# Fitting a minibinder to soluble cytochrome b562

How does a small helical protein grip a surface that is half loop and half helix? This site on soluble cytochrome b562, from Gammaproteobacteria, mixes acidic side chains and exposed backbone with prolines and aromatic rings. A binder has to cover the greasy parts without stranding polar groups away from water.

Every structure and outcome here comes from computation, and none has been checked by experiment.

The target sequence: MLSNKRPLLFAAAFALVMPTFSAQADDEPEHFEGEPSRTLEEALNNLSVYNKKLEKLLDSGMTPEKMGEVHQLTYTLENALKRIEDEVDDLAETLEEVHLASERAEDDTVMEKGKIYLDGSGKLIRE

The 65-residue starting binder: SKLTDAEAAELDKQIREQKGLIHDGEKVLNGLIAQGASDKKIKMWQEVVAIWKGKLAELKKARAQ

Predicted structure:
Amino acid sequence: MLSNKRPLLFAAAFALVMPTFSAQADDEPEHFEGEPSRTLEEALNNLSVYNKKLEKLLDSGMTPEKMGEVHQLTYTLENALKRIEDEVDDLAETLEEVHLASERAEDDTVMEKGKIYLDGSGKLIRE
Amino acid sequence: SKLTDAEAAELDKQIREQKGLIHDGEKVLNGLIAQGASDKKIKMWQEVVAIWKGKLAELKKARAQ
Repeated sequence: MLSNKRPLLFAAAFALVMPTFSAQADDEPEHFEGEPSRTLEEALNNLSVYNKKLEKLLDSGMTPEKMGEVHQLTYTLENALKRIEDEVDDLAETLEEVHLASERAEDDTVMEKGKIYLDGSGKLIRE
Repeated sequence: SKLTDAEAAELDKQIREQKGLIHDGEKVLNGLIAQGASDKKIKMWQEVVAIWKGKLAELKKARAQ
């Protein structure tokens, strides 16, 4: 279900045979990273899919199996939320550029940055 | 009975991810113990780690086929 996009770590075969010491960093077992969110669209999709999984887990009492699943899926949700936060910050910056350009009567900048803002913010609007 | 290359690669990926989860779960457990968390919370995460280790054993068994 969840996958890790990081390069292969030395999970199974590794820990028992590791040598010394730069190996100390190499000796650490892999950690779970969750599904990546590389674009706003991917982040919104992951949020939608994983929120439904979380909702299902919360429908009844918490068992150890459910607690582990909740913990695991929050990595993906955190990745999605971080992407959305970064994208919204970028949209706010672009909108400020439109605002300032409008004050300076910079027609070309208003047209260009305004369209960029509409394209990016339109991805947030669910239809 | 023999795994295709694609099936083996998928199992290898799942094994790596499961080991990462176990490592993370052991860190959670150790943190709870260090914080003096209740026996109930510590037992909860002992059981989570045990379940994840069982899943790893199942994946390794499937990979060996």

The binder's first helix lies along the target loop around Pro29 to Phe32 and reaches the target's Gln72 and Tyr75. Its second helix meets the target stretch from Thr63 to His71. Each variant is compared with the working design, the best one so far.

## D24N

What happens when Asp24, in the binder's first helix, loses its charge?

Result: The edit is predicted to be neutral. Like aspartate, asparagine hydrogen-bonds to the target's Tyr75 and Phe32 backbone, though it no longer rests against His31. The charge itself seems dispensable.

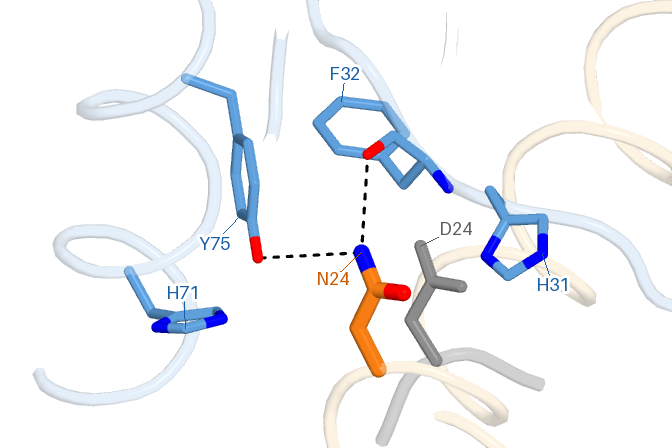
D24N near the target's His31, Phe32, His71 and Tyr75, with the old side chain gray, the new one orange and target residues blue. Dashes in these pictures mark polar contacts in a single prediction; the text follows the consensus of the predictions, so the two can differ.

## M44K

Can lysine stand in for Met44 in the binder's second helix?

Result: Predicted affinity falls sharply. Methionine lies against the target's Thr63, Pro64 and Met67, whereas the lysine variant cannot be placed reliably. This largely nonpolar patch probably offers a charge little compensation for lost water.

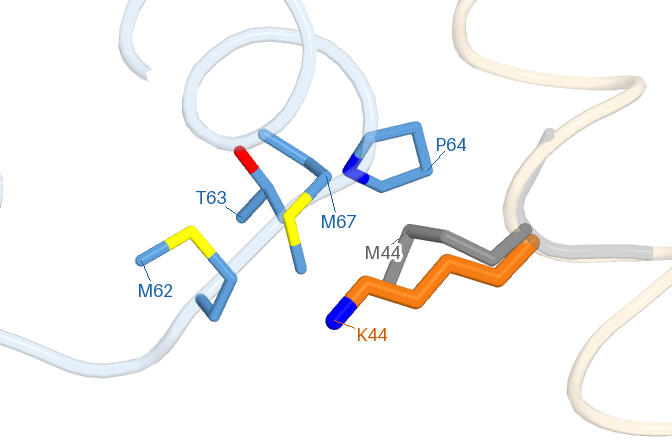
M44K overlaid on the earlier pose, beside the target's Thr63, Pro64 and Met67.

## E17Q

Does swapping the binder's first-helix Glu17 for its amide matter?

Result: Predicted binding is essentially unchanged. Both side chains lean on the target's Phe32, a contact that apparently needs no charge.

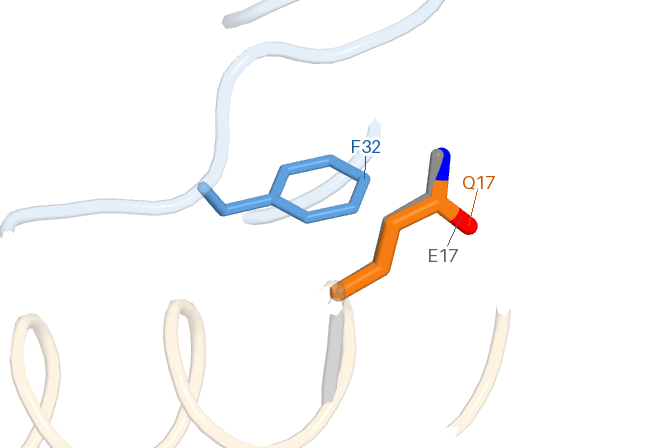
E17Q beside the target's Phe32, with the old binder overlaid on the new pose.

## D24M

How does methionine fare in place of the binder's Asp24?

Result: Predicted binding is far weaker, and no dependable pose emerges. Methionine is longer and cannot reproduce aspartate's hydrogen bonds to the target's Phe32 backbone and Tyr75. Since asparagine is tolerated, the likely requirement is a compact polar group.

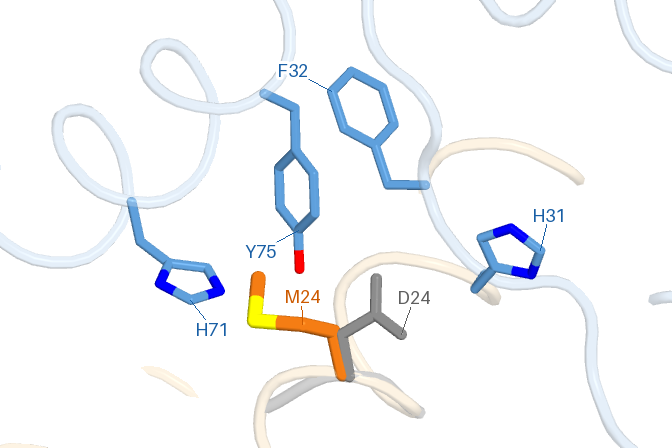
D24M overlaid on the earlier pose, near the target's His31, Phe32 and Tyr75.

## K13M

What if Lys13, earlier in the binder's first helix, becomes methionine?

Result: Predicted affinity holds level. Neither residue keeps a lasting contact with the target, so the added nonpolar character presumably goes unused.

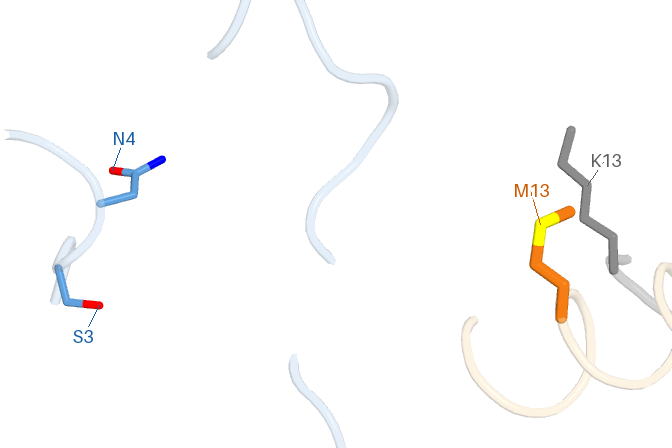
K13M with the target's Ser3 and Asn4.

## I51M

Can the binder's second helix trade branched Ile51 for flexible methionine?

Result: The edit is predicted to diminish binding. Isoleucine sits against the target's Pro64 and Glu65, while the variant's placement is uncertain. Both side chains are hydrophobic, so shape or rigidity may be what counts.

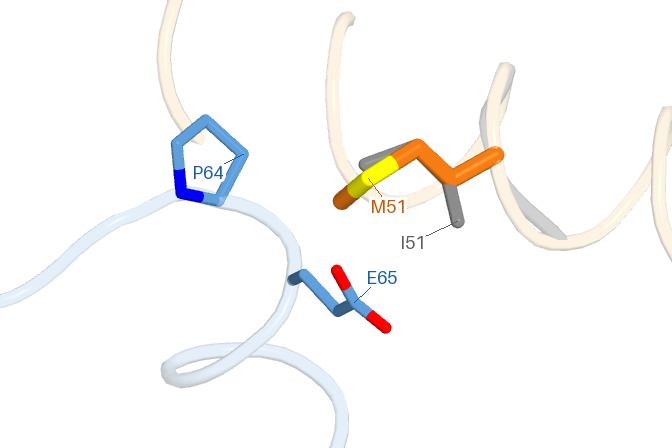
I51M overlaid on the earlier pose, beside the target's Pro64 and Glu65.

## R16W

What does tryptophan do in place of Arg16 in the binder's first helix?

Result: Predicted affinity rises. Arginine only grazes the target's Glu30, but tryptophan spreads across Asp27, Glu28 and Pro29. Even an acidic loop has carbon surface, and a broad ring plausibly covers it well. R16W joins the working design.

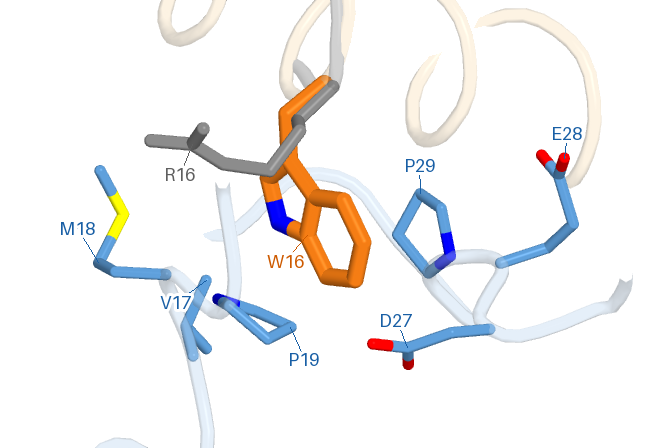
R16W near the target's Asp27, Glu28 and Pro29, with the old binder overlaid on the new pose.

## H23L

What follows when the binder's first-helix His23 becomes leucine?

Result: The swap is predicted to be neutral. Histidine's hydrogen bond to the target's Pro29 backbone gives way to nonpolar contact with Pro29 and Glu30, apparently an even exchange.

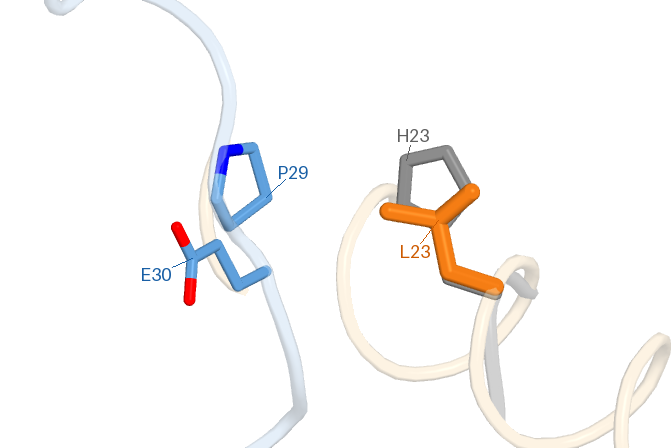
H23L beside the target's Pro29 and Glu30, with the old binder overlaid on the new pose.

## L59I

Does it matter if Leu59, late in the binder's second helix, becomes its isomer?

Result: Predicted binding stays about the same. This position is away from the interface, and neither residue engages the target.

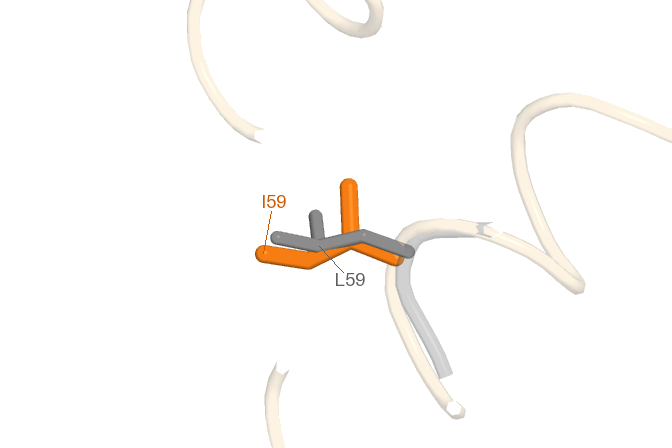
L59I, with no target residue close enough to draw.

## D5P

How does proline do at Asp5, near the start of the binder's first helix?

Result: Predicted affinity hardly moves. Neither residue holds a target contact, and proline is generally easier to accommodate in a helix's first turn than in its middle.

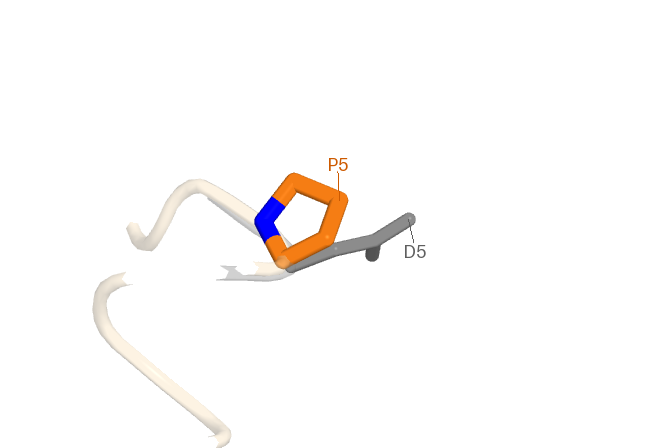
D5P, with the old binder overlaid on the new pose and no target residue in range.

## L21N

Can asparagine replace Leu21 in the binder's first helix?

Result: The edit is predicted to be deleterious. Leucine spans the target's Phe32 and Gln72, while asparagine keeps only Phe32. The binder's Asp24 also loses its hydrogen bond to the Phe32 backbone and gains one to the target's His71. A shorter, polar side chain seems to support this region less well.

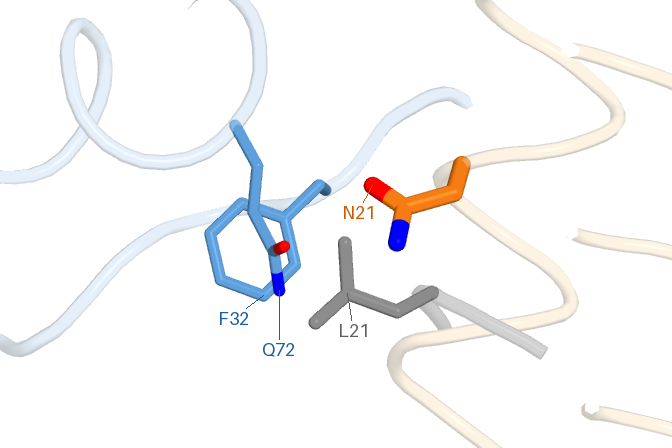
L21N with the target's Phe32 and Gln72.

## G20Y

What happens when the binder's first-helix Gly20 becomes tyrosine?

Result: Predicted binding is much weaker. Glycine just brushes the target's Pro29, His31 and Phe32, and tyrosine makes fuller contact with the latter two. However, the binder's Trp16 loses the target's Asp27, Lys19 loses its salt bridge to Glu28, and Asp24 shifts from His31 to His71. The ring probably crowds the loop out of position.

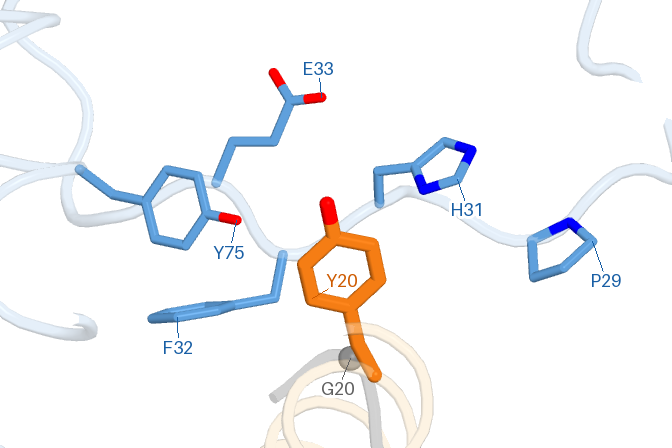
G20Y with the target's Pro29, His31, Phe32 and Tyr75.

## L21V

How does valine, a smaller hydrophobic residue, do at the binder's Leu21?

Result: Predicted affinity drops steeply. Valine still touches the target's Phe32 and Gln72, while the binder's Asp24 gains a hydrogen bond to the target's His31 and Trp52 meets Gln72. These contacts do not explain the loss, though valine may fill the space less completely.

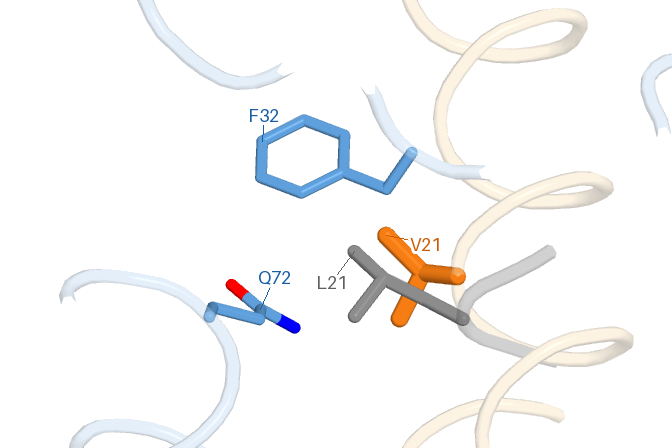
L21V with the target's Phe32 and Gln72.

## W52Y

What comes of exchanging Trp52 for tyrosine in the binder's second helix?

Result: The edit is predicted to boost binding greatly. Tryptophan simply lies over the target's Gly68. Tyrosine keeps that contact, reaches His71, and hydrogen-bonds to both His71 and the Gly68 backbone. The binder's Val48 also meets the target's Met67, although Lys19 loses its salt bridge to Glu28.

Glycine leaves a helix's backbone accessible, which likely suits a slimmer ring tipped with a hydroxyl. W52Y is carried forward alongside R16W.

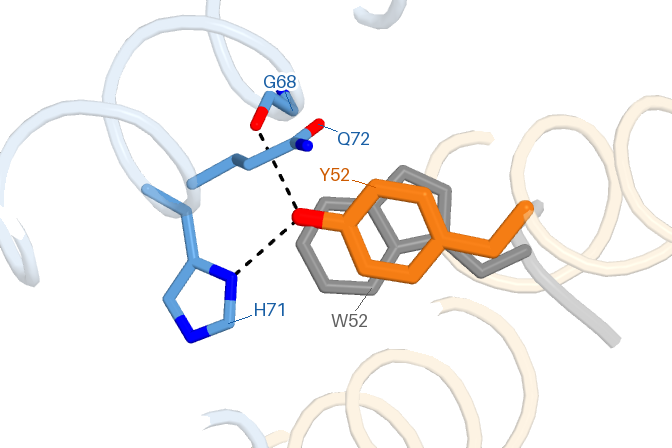
W52Y with the target's Gly68, His71 and Gln72.

## K19L

What if Lys19 in the binder's first helix becomes leucine?

Result: Predicted affinity falls. Lysine touches the target's Pro29, and leucine touches both Pro29 and Glu28, so contacts alone do not account for this. A positive charge may be preferable near the acidic loop even without a steady salt bridge.

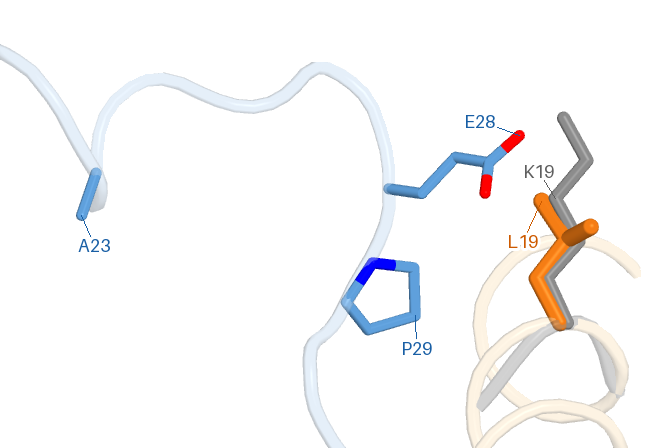
K19L with the target's Glu28 and Pro29.

## H23I

How does isoleucine fare at the binder's His23?

Result: Predicted binding is about equal. In the current working design, histidine touches the target's Glu30 and hydrogen-bonds to its backbone, whereas isoleucine rests on Pro29. As with leucine, nonpolar contact seems to make up for the hydrogen bond.

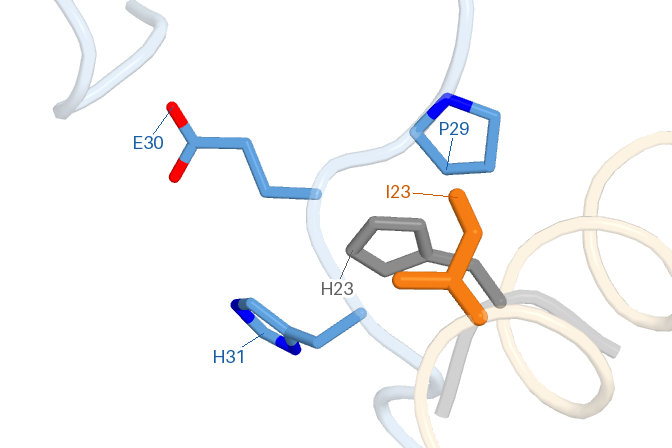
H23I with the target's Pro29, Glu30 and His31.

## L21A

What happens when the binder's Leu21 is trimmed to alanine?

Result: The edit is predicted to be strongly deleterious. Alanine still contacts the target's Phe32 and Gln72, but other binder residues shift. Tyr52 gives up its contact and hydrogen bond with His71 and meets Gln72, Asp24 touches His71, and Val48 loses Met67. With asparagine and valine also faring poorly, leucine's reach and shape appear to hold the interface in register.

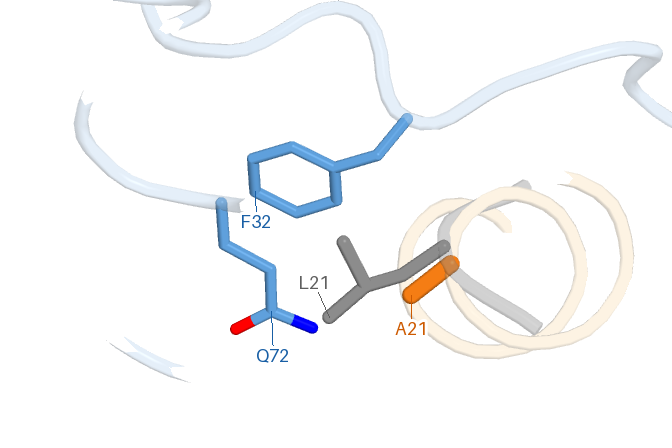
L21A beside the target's Phe32 and Gln72, with the old binder overlaid on the new pose.

## The final design

The best design is R16W+W52Y, with a confidently modelled interface and far stronger predicted binding than the start.

Its sequence: SKLTDAEAAELDKQIWEQKGLIHDGEKVLNGLIAQGASDKKIKMWQEVVAIYKGKLAELKKARAQ

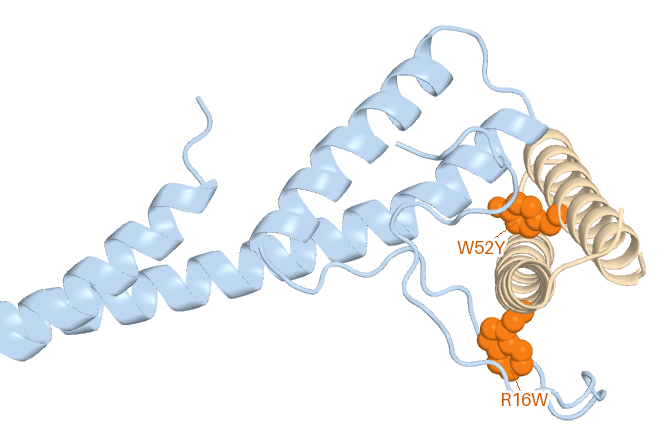
The final complex, with the target pale blue, the binder pale orange, and the Trp16 and Tyr52 side chains as orange spheres.

## What this target wants

Along the target's loop, the predictions favor a broad aromatic ring at binder position 16, covering Asp27 to Pro29, and lysine over leucine at 19. They favor leucine at 21, between the target's Phe32 and Gln72, and aspartate or asparagine at 24, hydrogen-bonding to its Phe32 backbone and Tyr75.

Along the target's helix, they favor methionine at binder position 44 and isoleucine at 51, both against Pro64, and tyrosine at 52 to hydrogen-bond with Gly68 and His71. The binder's Trp45, Glu47 and Val48 also line this surface, but their preferences are untested.

Binder positions 17 and 23 tolerate the substitutions tried, as do the noncontacting 5, 13 and 59. The predictions argue against a bulky ring at 20, a shorter side chain at 21, a long nonpolar one at 24, a positive charge at 44 and flexible methionine at 51.